Interviewer: What is the target, and where does the binder sit?

Designer: It is an ATP-grasp domain-containing protein from Nitrosopumilus sp. The binder, a nanobody, is modelled against strands, loops and a helical stretch bearing both hydrophobic and charged side chains. Every structure and binding outcome here is predicted, not measured.

Interviewer: The target sequence is: MITGSEEVILGIKRDPSFGPVLMFGLGGIYVEIFKDISFGVAPLSYKEARKMIEKTSAYRILKGSRGRAPRDIDKIVDSLIRLGQLAIDYPQIQELDINPLFVLDEGQGSIIGDARMLLKN

The starting nanobody is: QVQLVESGGGLVQAGGSLRLSCAASGISLGMSLVAWYRQDPGKQRALVARIFTESLIAYDDSVKGRFTISRDNAKNTVHLQMNSLKPEDTAVYYCNAIDMLTKEEYWGQGTQVTVSS

Numbering runs sequentially along each chain, not by an antibody scheme. What happens with K103→S, in the binder's CDR3?

Designer: K103 lies against target K13 and E95, forms a salt bridge with D97 and sits near the like-charged R116. With serine, the design is expected to be a weaker binder, so lysine stays. No reliable pose emerges, but losing the salt bridge is a plausible cause.

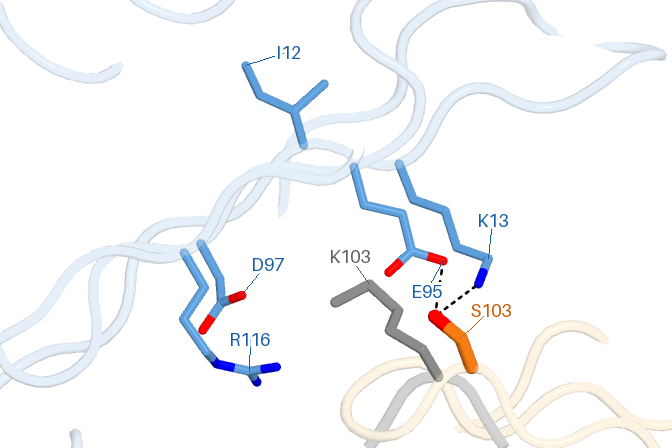
K103→S near target K13, E95, D97 and R116, with the old side chain gray, the new one orange and target residues blue. Dashes in these pictures mark polar contacts in a single prediction; the text counts only contacts that most of the models share.

Interviewer: What about I57→Y, in CDR2?

Designer: I57 only grazes target F18. Predicted binding is about the same, and isoleucine is retained. Tyrosine also just brushes F18, which suggests its ring adds little at this peripheral position.

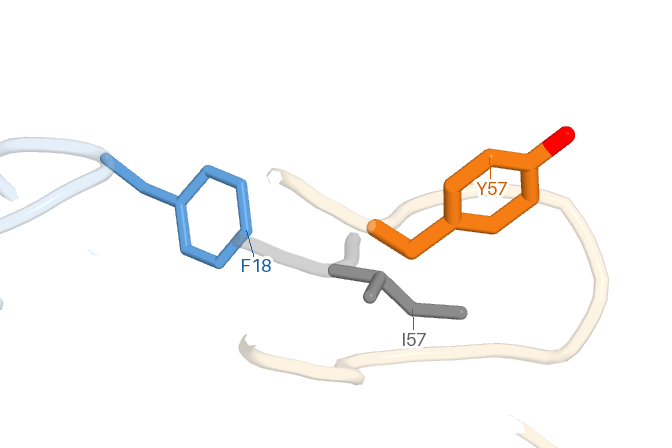
I57→Y beside target F18.

Interviewer: And I98→K, in CDR3?

Designer: I98 rests against target K13. The variant is expected to be a weaker binder and is set aside. Its placement is uncertain, though putting a positive charge beside the target's lysine could well cause repulsion.

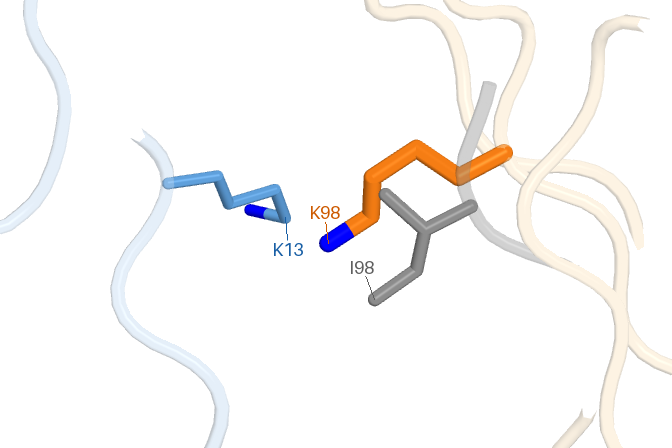
I98→K beside target K13.

Interviewer: How does L56→R fare in CDR2?

Designer: L56 touches target F18 and V41. Expected binding is essentially unchanged, so leucine stays. Arginine keeps V41, loses F18 and forms a salt bridge with target E48. The new charge pair may simply offset the lost hydrophobic contact.

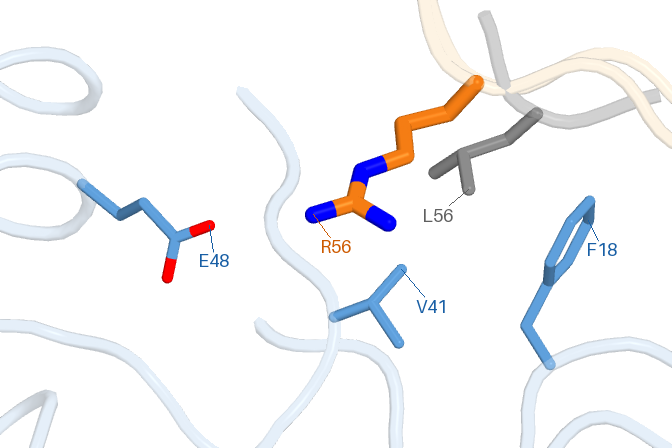
L56→R with target F18, V41 and E48.

Interviewer: What does K103→N do?

Designer: It replaces the lysine that meets target K13 and E95 and pairs with D97. A weaker binder is expected, and the substitution is dropped. There is no dependable pose to inspect, but a shorter, neutral amide presumably cannot replace the charge pairing.

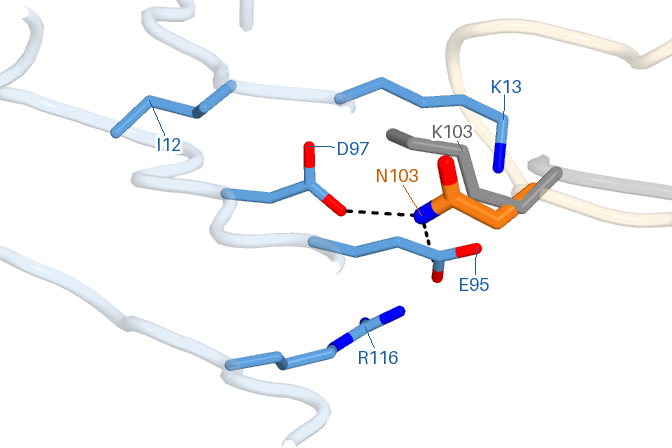
K103→N among target K13, E95, D97 and R116.

Interviewer: The next step is L33→V/L101→D. Where do those sit?

Designer: L33, in CDR1, scarcely reaches target D15, while L101, in CDR3, leans on the target's helical V31. This design is expected to be a much weaker binder, and neither substitution is kept. It cannot be placed with confidence. A carboxylate facing hydrophobic surface would be costly, but the two effects are not separated.

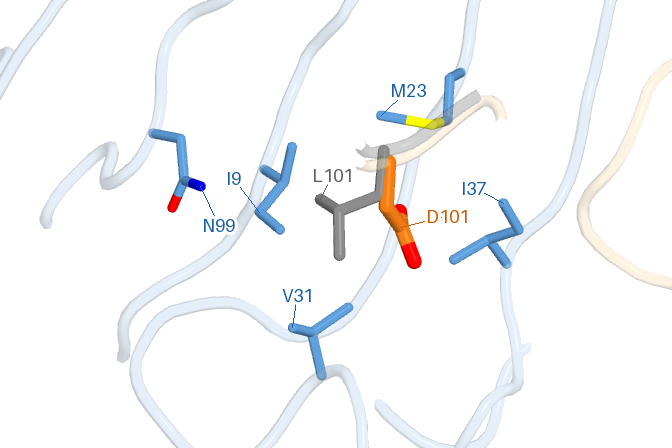
L101→D, with the variant laid onto the earlier design's pose, near target M23, V31 and I37.

Interviewer: And K103→G?

Designer: This removes the side chain that reaches target K13, E95 and D97. The result is expected to be a weaker binder, leaving the starting nanobody as the best design so far. The pose is unresolved, though glycine shares a likely problem with serine and asparagine: it has neither lysine's reach nor its charge.

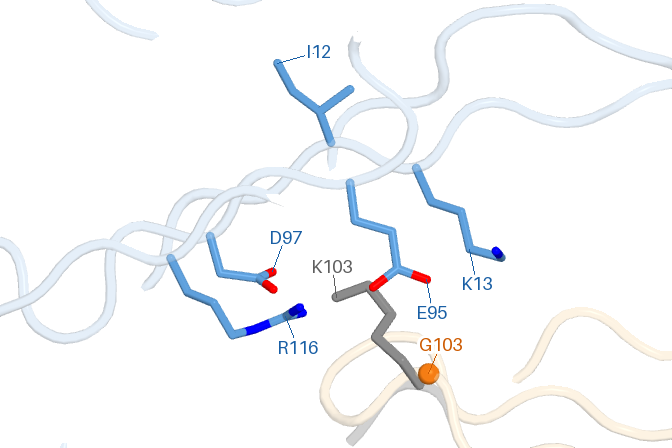
K103→G, laid onto the earlier design's pose, near target K13, E95, D97 and R116.

Interviewer: What comes of A58→K, in CDR2?

Designer: A58 sits against target F18. The variant is expected to bind about as well, so alanine remains. Lysine touches target S17 as well as F18 but finds no salt bridge, and the added contact seems to be worth little.

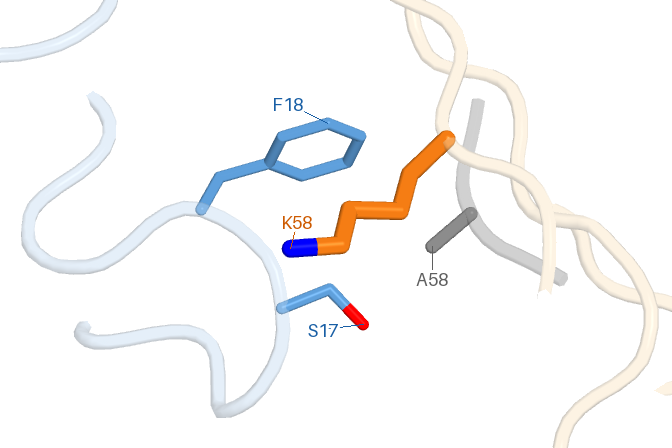
A58→K beside target S17 and F18.

Interviewer: How about M31→I/F52→M?

Designer: M31, in CDR1, contacts target K35 and I37, and F52, in CDR2, lies against target F18, V21 and F39. This design is expected to be a stronger binder and becomes the best design so far. I31 keeps the same partners, M52 adds target V41, and binder L101 now reaches target I37. A flexible methionine and a compact, branched isoleucine may let the surfaces settle together, but neither can take the credit alone.

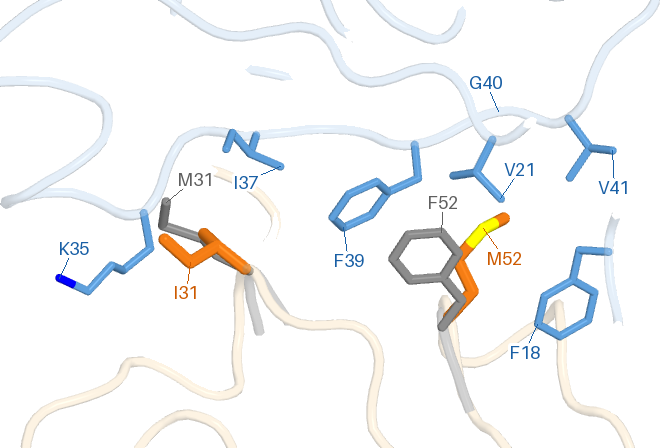
M31→I/F52→M with target F18, V21, K35, I37, F39 and V41.

Interviewer: From that design, what does I31→L give?

Designer: I31 lies against target K35 and I37. The leucine version is expected to be a weaker binder, so isoleucine is kept. Leucine meets the same residues, but binder L101 loses target I37. Since the two side chains are isomers, the position of the branch probably matters, perhaps through neighbouring packing.

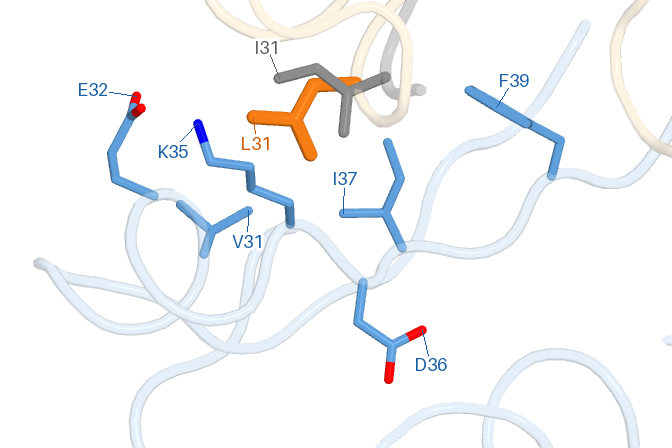
I31→L near target V31, K35, I37 and F39.

Interviewer: What happens with K103→N in this background?

Designer: K103 still touches target K13 and E95 and bridges to D97. A much weaker binder is expected, and lysine stays. Asparagine hydrogen-bonds to K13 and E95 and rests against E95, but the salt bridge disappears, as does the contact between binder I98 and target K13. The hydrogen bonds apparently do not repay those losses.

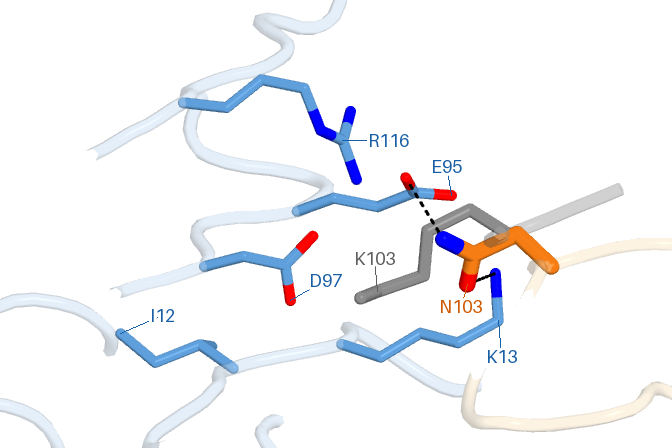
K103→N with target K13, E95, D97 and R116.

Interviewer: And L101→N?

Designer: In the best design so far, L101 nestles against target M23, V31 and I37. With asparagine it is expected to be a weaker binder, so leucine is retained. Only the V31 contact survives. A small polar amide probably covers this hydrophobic patch poorly and gives up favorable interactions with water to sit there.

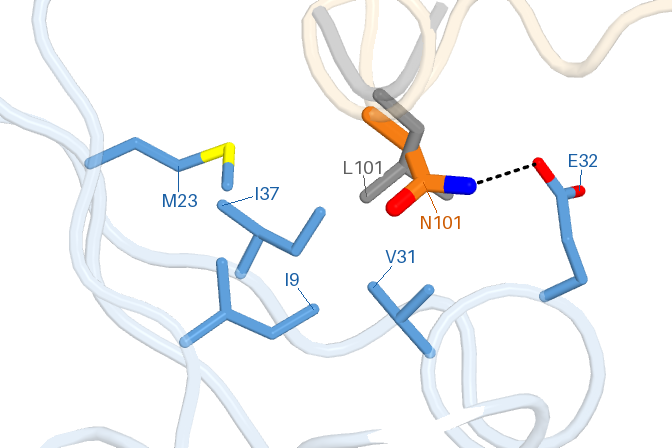
L101→N near target M23, V31 and I37.

Interviewer: What about S28→N, in CDR1?

Designer: S28 makes only glancing contact with target K35. Predicted binding stays level, and the substitution is not carried forward. Asparagine lies more fully against K35, without evident benefit.

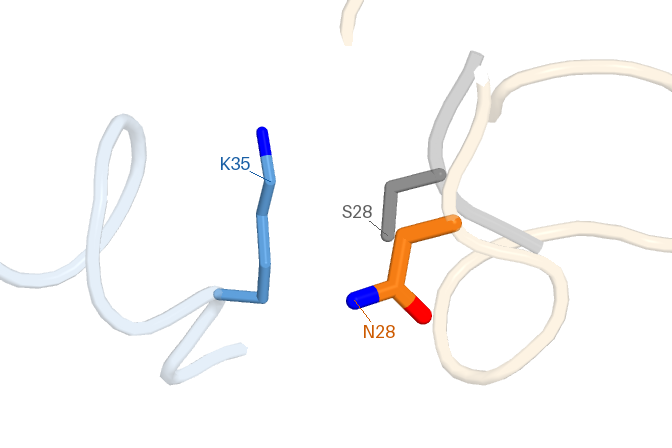
S28→N beside target K35.

Interviewer: Nearby in that loop, what does G30→R do?

Designer: G30 hardly touches target F39. The arginine variant is expected to be a stronger binder and takes over as the best design so far. R30 donates a hydrogen bond to the backbone of target K35. That likely anchors CDR1 in a way that glycine, with no side chain, cannot.

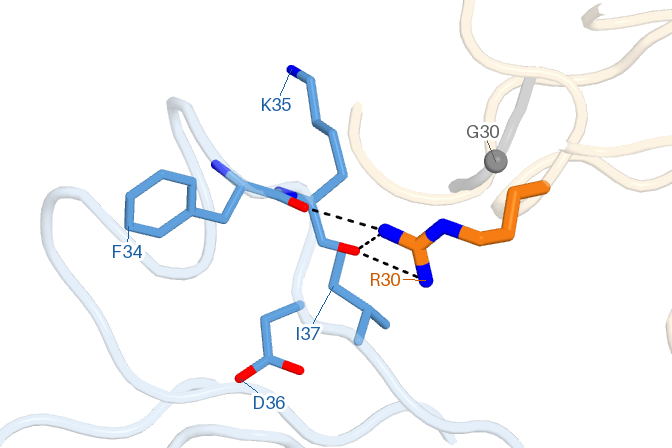
G30→R with target F34, K35, D36 and I37.

Interviewer: With R30 in place, how does L33→F fare?

Designer: L33 now rests against target D15 and F18. Phenylalanine is expected to make a weaker binder, so leucine stays. The ring keeps D15 but trades F18 for V21. It may be too bulky or rigid here, although the contacts alone do not settle the cause.

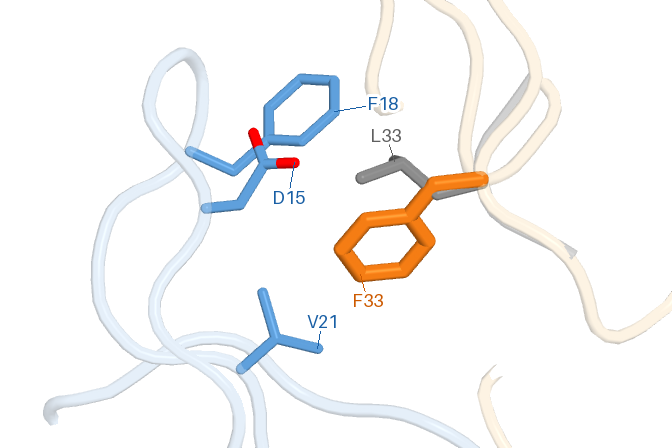
L33→F among target D15, F18 and V21.

Interviewer: What about the step R30→D/I31→L?

Designer: R30 hydrogen-bonds to the target's K35 backbone, and I31 contacts target K35 and I37. The double variant is expected to be a much weaker binder and is discarded. No trustworthy pose is available. Leucine at 31 is unfavorable by itself in the earlier background, and aspartate's side chain cannot donate arginine's hydrogen bond, so both may contribute.

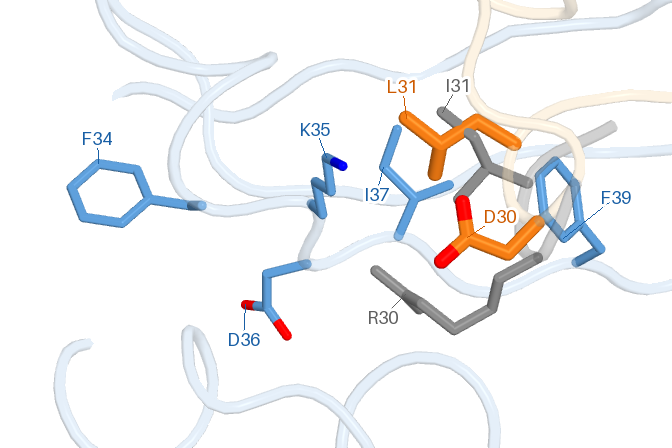
R30→D/I31→L near target K35, D36, I37 and F39.

Interviewer: And reversing a charge, with K103→D?

Designer: The lysine retains its contacts with target K13 and E95 and its salt bridge to D97. Aspartate is expected to give a far weaker binder, so it is not adopted. D103 pairs with target K13 but sits near the negative E95. Binder M100 gains a backbone hydrogen bond to K13 and contact with target M23, while binder I98 loses K13. Repulsion and the missing D97 bridge probably outweigh the gains, consistent with every replacement tried here removing the positive charge.

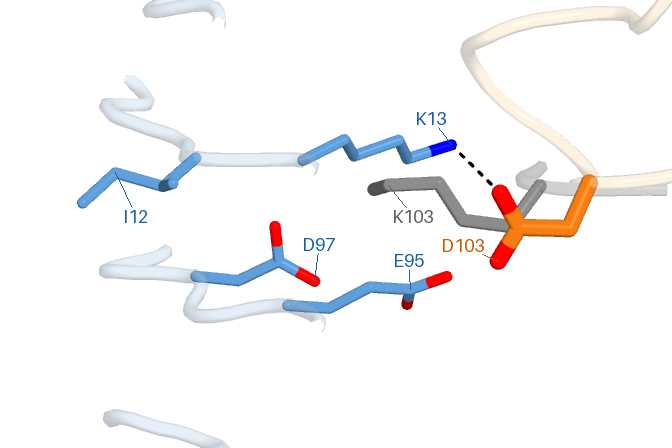
K103→D with target K13, E95 and D97.

Interviewer: What does M52→L do in CDR2?

Designer: At this point M52 contacts target F18, V21 and F39. The leucine design is expected to be a stronger binder, and it is carried forward. L52 keeps V21 and F39 but gives up F18, so the contacts do not explain the gain. Leucine may fit more snugly or lose less freedom of motion on binding.

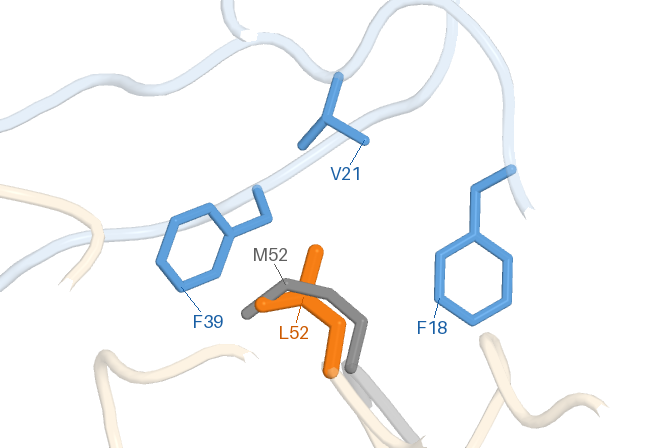
M52→L with target F18, V21 and F39.

Interviewer: Which design is the best overall?

Designer: The one carrying G30→R/M31→I/F52→L. It is expected to be a much stronger binder than the starting nanobody, and its interface is predicted with confidence.

Its sequence is: QVQLVESGGGLVQAGGSLRLSCAASGISLRISLVAWYRQDPGKQRALVARILTESLIAYDDSVKGRFTISRDNAKNTVHLQMNSLKPEDTAVYYCNAIDMLTKEEYWGQGTQVTVSS

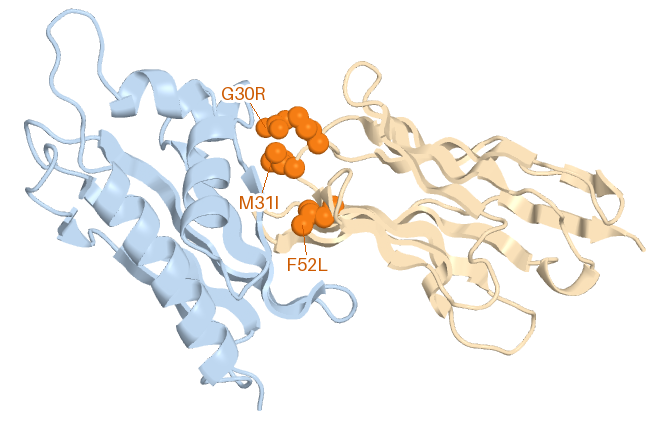
The whole final complex, with the target pale blue, the binder pale orange and the side chains of G30→R/M31→I/F52→L as orange spheres.

Interviewer: So what does this target want from a binder?

Designer: The predictions favor well-fitted hydrophobic side chains supported by specific polar anchors. On the binder, that means leucine at 52 against target V21 and F39, isoleucine at 31 against K35 and I37, leucine at 101 against V31 and I37, and leucine at 33 beside D15 and F18. The favored anchors are lysine at 103, paired with target D97, and arginine at 30, bonded to the K35 backbone. Binder R50 also bridges to target D15, and binder T53 and M100 cover target F39, though no substitution tests them.

The predictions disfavor short neutral or acidic residues at binder position 103, lysine at 98, a polar residue at 101, phenylalanine at 33 and even leucine at 31. The substitutions tried at 28, 56, 57 and 58 make little predicted difference. On this modelled surface, an added contact appears to matter less than having a suitable shape and charge at the positions that carry the interface.